# Tuning a nanobody against a Mesorhizobium HNH endonuclease

Target, an HNH endonuclease from Mesorhizobium (possibly one domain of it): MPDTGGRRKRGSEWKLSNAHEVRQLVRVQCGLCNVRRWYQPGDLKEIFGDIEAELVGSKMSCERCGKHEFMHVETQNPTARERQGIRVRRLAEIRVIRRVLWRDED

Starting nanobody: QVQLVESGGGLVQAEGSLRLSCLVSGDIFRSAVLGWYRQAPGKQREFVARIFFNGYTRYADSVRGRFTISKDNSKKTLYLQMGSLQPEDTAVYYCRLVGLEDYWGQGTQVTVSS

The site centred on target E52, E54, L55 and K59, mixing charges with a hydrophobic side chain, and extended to the loops around E13 and E69. The binder met the central acids with CDR2 arginines, L55 with valines, and K59 with CDR3. Numbering is sequential along each chain and follows no antibody scheme.

All structures and binding outcomes here are computed predictions, not measurements.

## The charged centre of the site

Trial 1 combined R50->Y, F52->W, Y56->V and D102->H, and was predicted to be severely damaging. Binder R50 had formed salt bridges with target E13, E52 and E54, and binder D102 with target K59. The variant had no reliable binding pose. Losing those charge pairs was a plausible cause, though the four mutations could not be separated.

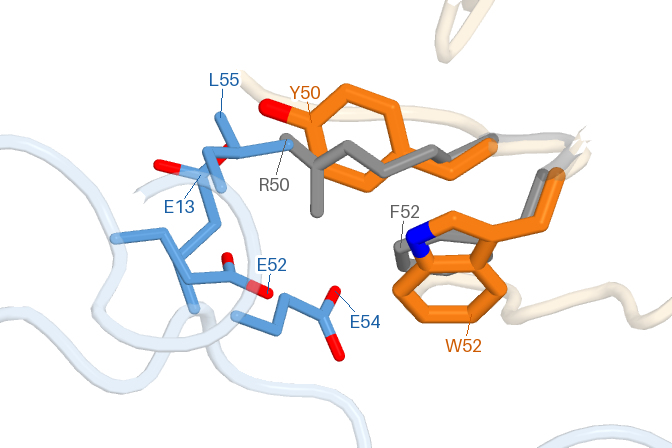
R50->Y and F52->W overlaid on the earlier pose, with old side chains gray, new ones orange, and target E13, E52, E54 and L55 blue. Dashes in these pictures mark polar contacts in a single prediction; the discussion ignores those that don't recur across predictions.

Trial 2 made D102->N alone in the starting design, and was predicted to destabilize the complex greatly. Asparagine has nearly the shape of aspartate but no charge, and the binder could no longer be placed with confidence. This suggested that the salt bridge to target K59 mattered.

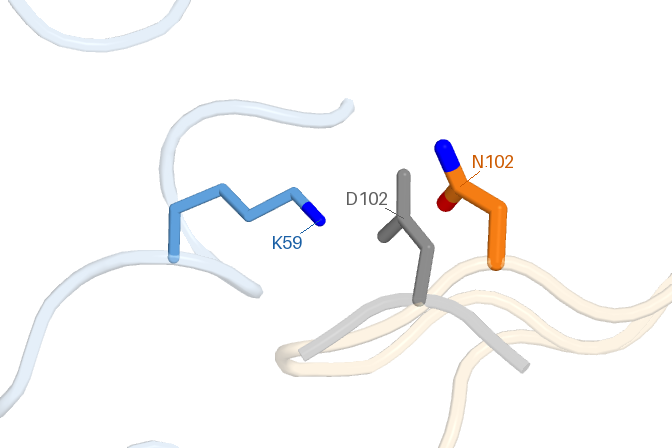
D102->N beside target K59.

In trial 3, R58->H, G99->K, L100->I and E101->W were together predicted to be highly damaging. Binder R58 had paired with target E54, while G99 and L100 lay against target K59. No dependable pose emerged, perhaps because a salt bridge was removed or CDR3 became crowded.

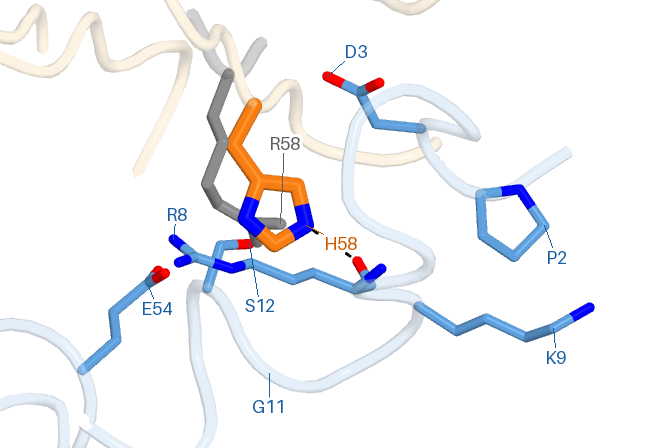
R58->H with nearby target residues, including R8, S12 and E54.

## The rim around target H68 to H72, and the CDR3 edge

Trial 4 introduced S31->R in CDR1 and F53->L in CDR2, a pair predicted to be advantageous. Binder position 31 traded packing on target E69 for a glancing contact with H68, and the smaller leucine kept target E69 but let go of F70. Elsewhere, binder F47 and R50 picked up target S12, L100 gained a backbone hydrogen bond to target K59, and R58 was no longer near the like-charged target R8. The benefit may have come from this resettling. This became the best design so far.

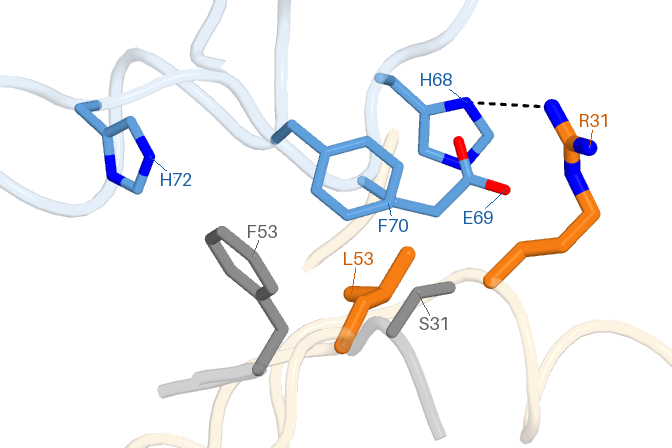
F53->L and S31->R near target H68, E69, F70 and H72.

Trial 5 added R50->S, L53->F, Y56->R and V98->I, and strong destabilization was predicted. Binder R50 had bridged target E52 and E54 and, like V98, rested on target L55. The variant lacked a trustworthy pose. Serine offers neither the reach nor the charge of arginine, making it one suspect among the four.

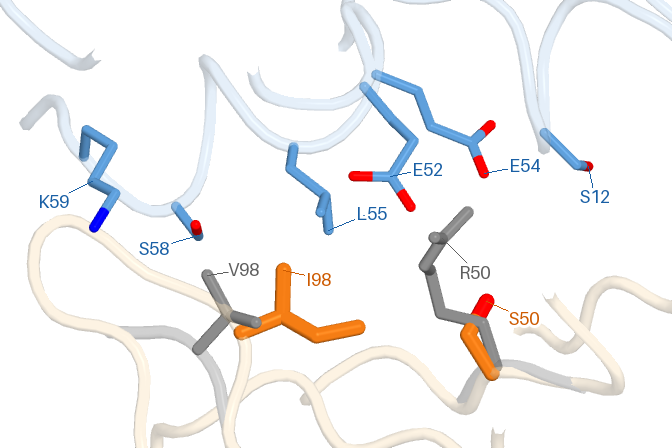
R50->S and V98->I overlaid on the earlier pose, near target E52, E54, L55 and K59.

Trial 6 paired L53->F with L100->R and was predicted to be damaging. The phenylalanine regained target F70, and the arginine hydrogen-bonded to target S58 and S61 in place of K59. Binder F47 and R50 lost target S12, however, so the new contacts may have come at the expense of better ones.

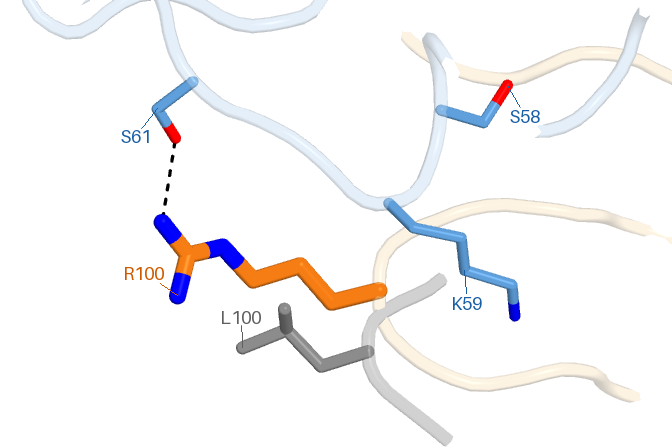
L100->R with target S58, K59 and S61.

Trial 7, R31->S with Y56->R, was predicted to destabilize the complex. The serine contacted target H68 and E69, but binder position 56 left target M1 and only grazed E54. Binder L100 also lost its hydrogen bond to target K59. Neither mutation could be blamed individually.

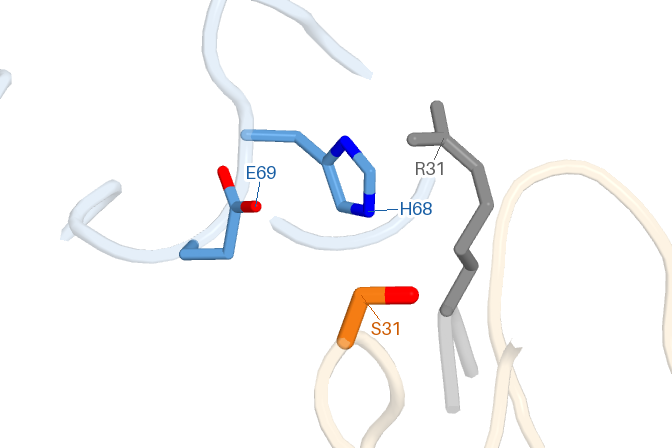
R31->S beside target H68 and E69.

Trial 8 made L100->R alone, which was predicted to be tolerated, with no clear gain, and was not kept. The hydrogen bond to target K59 survived, as suits a contact made through the backbone. That pointed to L53->F, alone or in combination, as the problem in trial 6.

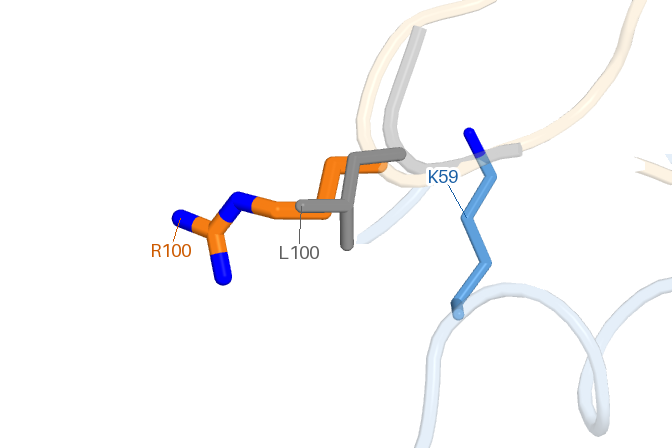
L100->R beside target K59.

Trial 9 brought in R30->L, V33->T, N54->D and Y56->R, which were predicted to stabilize the complex. Threonine, similar in shape to valine, kept the packing on target L55 and added a hydrogen bond to S58. Binder N54 had only brushed the target, whereas D54 packed against target F70 and hydrogen-bonded to H72. Binder position 56 moved from target M1 to H72, while position 30 made no lasting contact before or after.

The new contacts plausibly outweighed the loss of the hydrogen bond from binder L100 to target K59, though no single mutation could be credited. All four were carried forward.

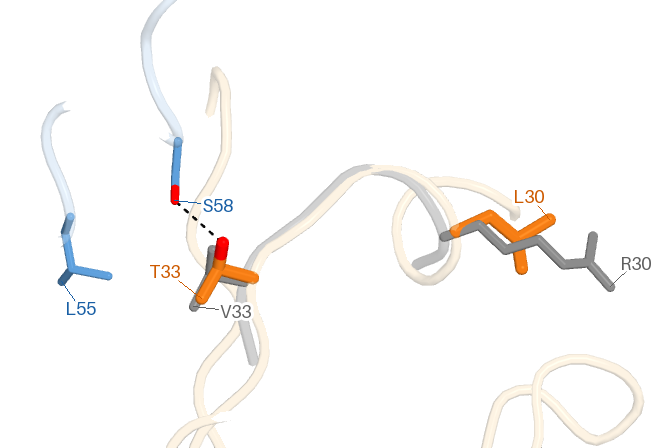
V33->T and R30->L, with target L55 and S58.

In trial 10, L53->E and R56->Y were predicted to be very damaging. Binder L53 had lain against target H68 and E69, and glutamate there put a negative charge beside E69. The tyrosine contacted target R8 instead of H72, and binder D54 lost target F70. Repulsion and a looser hold on this rim were both reasonable explanations.

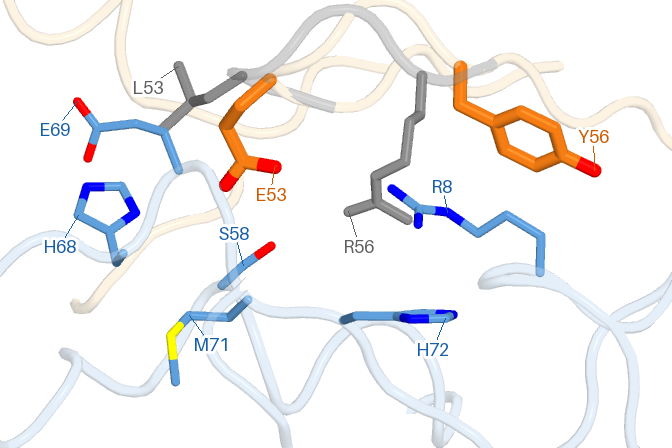
L53->E and R56->Y among target residues including R8, H68, E69 and H72.

## The helical patch from target E54 to K59 and the loops facing it

Trial 11, T33->K, was predicted to destabilize the complex severely. The small binder threonine had fitted against target L55 and S58, and with lysine no convincing pose was found. A long, charged side chain probably did not fit there.

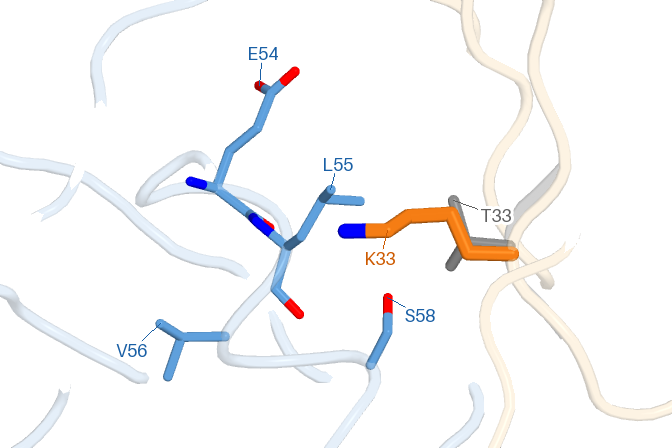
T33->K overlaid on the earlier pose, with target E54, L55, V56 and S58.

Trial 12 made D102->L, also predicted to be highly damaging. Leucine cannot form the salt bridge to target K59, and the binder's placement became uncertain. Since both a polar and a hydrophobic replacement had failed, the negative charge looked like the essential feature.

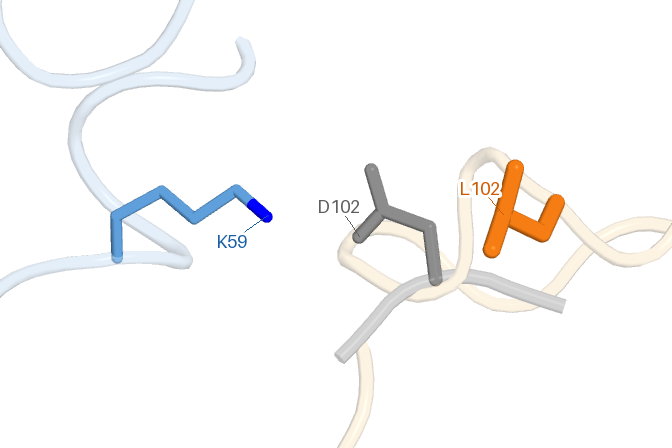
D102->L overlaid on the earlier pose beside target K59.

For trial 13, T33->H with R50->N, the prediction was a large destabilization. Histidine added bulk where threonine had met target L55 and S58, and asparagine could not replace the salt bridges to target E52 and E54. Either could explain the absence of a reliable pose.

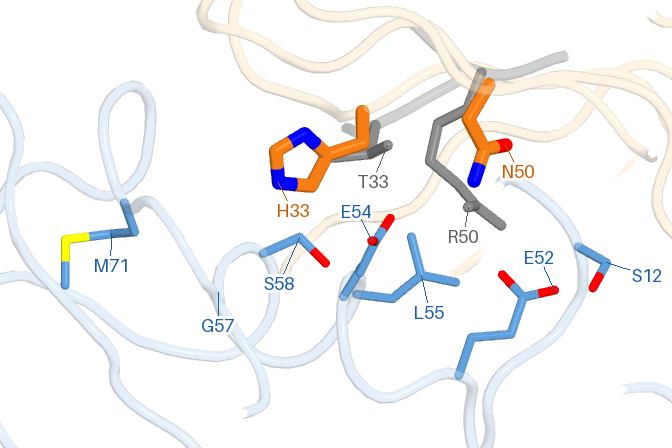
R50->N and T33->H near target E52, E54, L55 and S58.

Trial 14 changed only R58->Q and was predicted to be severely damaging. Binder R58 had formed a salt bridge with target E54. Glutamine is polar but shorter and neutral, and the variant could not be placed confidently. Target E54 apparently needed this second arginine even with binder R50 present.

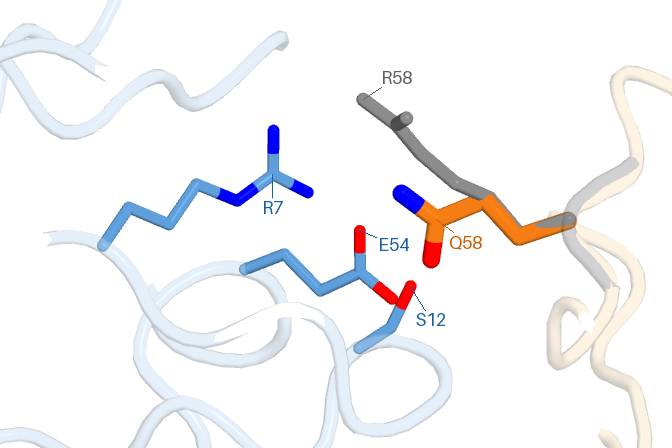
R58->Q overlaid on the earlier pose, with target R7, S12 and E54.

Trial 15, A32->G in CDR1, was predicted to be advantageous. Neither residue made a persistent target contact. Binder L100 regained its backbone hydrogen bond to target K59, while R31 lost one to target H68. That exchange did not clearly explain the gain, though glycine may have let the loop settle differently. The mutation joined the best design so far.

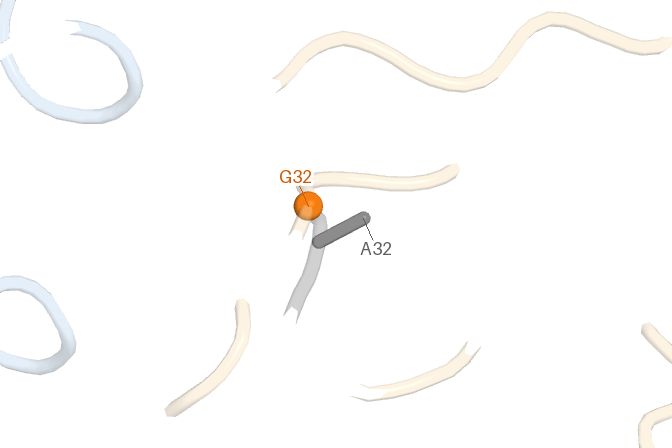
A32->G, with no target residue close enough to be drawn.

Trial 16 combined T33->E and L53->S, which were predicted to destabilize the complex strongly. No credible pose remained. Glutamate would bring extra length and charge to target L55 and S58, near the acidic E54, while serine would offer less packing surface than leucine to target E69.

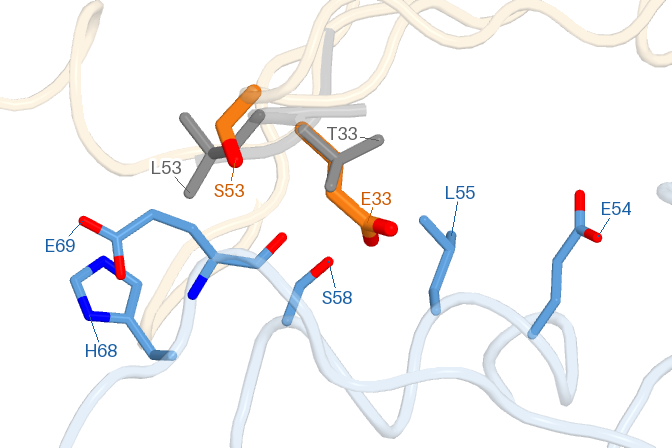
T33->E and L53->S overlaid on the earlier pose, with target E54, L55, S58, H68 and E69.

In trial 17, I28->L and L100->R were predicted to be tolerated, without benefit, and were not kept. Binder position 28 had no stable target contact in either form. The arginine only skimmed target S58 and K59, losing the backbone hydrogen bond, which suggested that this bond was dispensable.

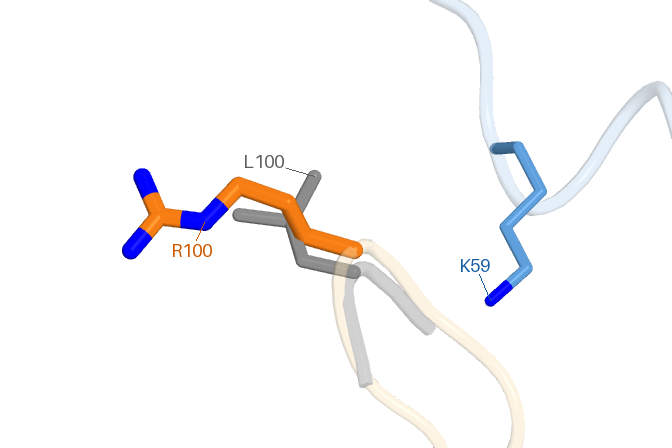
L100->R near target K59.

## What this target wants from a binder

The best design overall came from trial 15 and carried R30->L, S31->R, A32->G, V33->T, F53->L, N54->D and Y56->R. It was predicted to form a far more stable complex than the starting design, with a confidently modelled interface.

Final nanobody: QVQLVESGGGLVQAEGSLRLSCLVSGDIFLRGTLGWYRQAPGKQREFVARIFLDGRTRYADSVRGRFTISKDNSKKTLYLQMGSLQPEDTAVYYCRLVGLEDYWGQGTQVTVSS

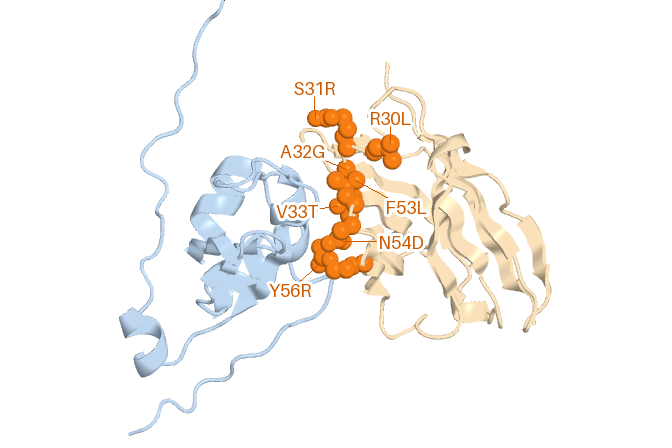
The whole final complex, with the target pale blue, the binder pale orange, and side chains that differ from the start as orange spheres.

Above all, the predictions favored complementary charges: binder R50 and R96 against target E52, binder R50 and R58 against target E54, and binder D102 against target K59. Single mutations supported the need for R58 and D102. R50 was only replaced alongside other residues, and R96 was never varied.

Around target L55, the favored design kept compact side chains, binder V98 and T33, with the threonine also bonding to target S58. At the rim it placed binder L53 on target E69, and binder D54 and R56 on target H72, although these arrived in groups. Glycine was preferred to alanine at binder position 32, and position 100 accepted leucine or arginine.

The predictions argued against neutralizing the central salt bridges, putting long or bulky side chains at binder position 33 and, less certainly, placing an acid opposite target E69.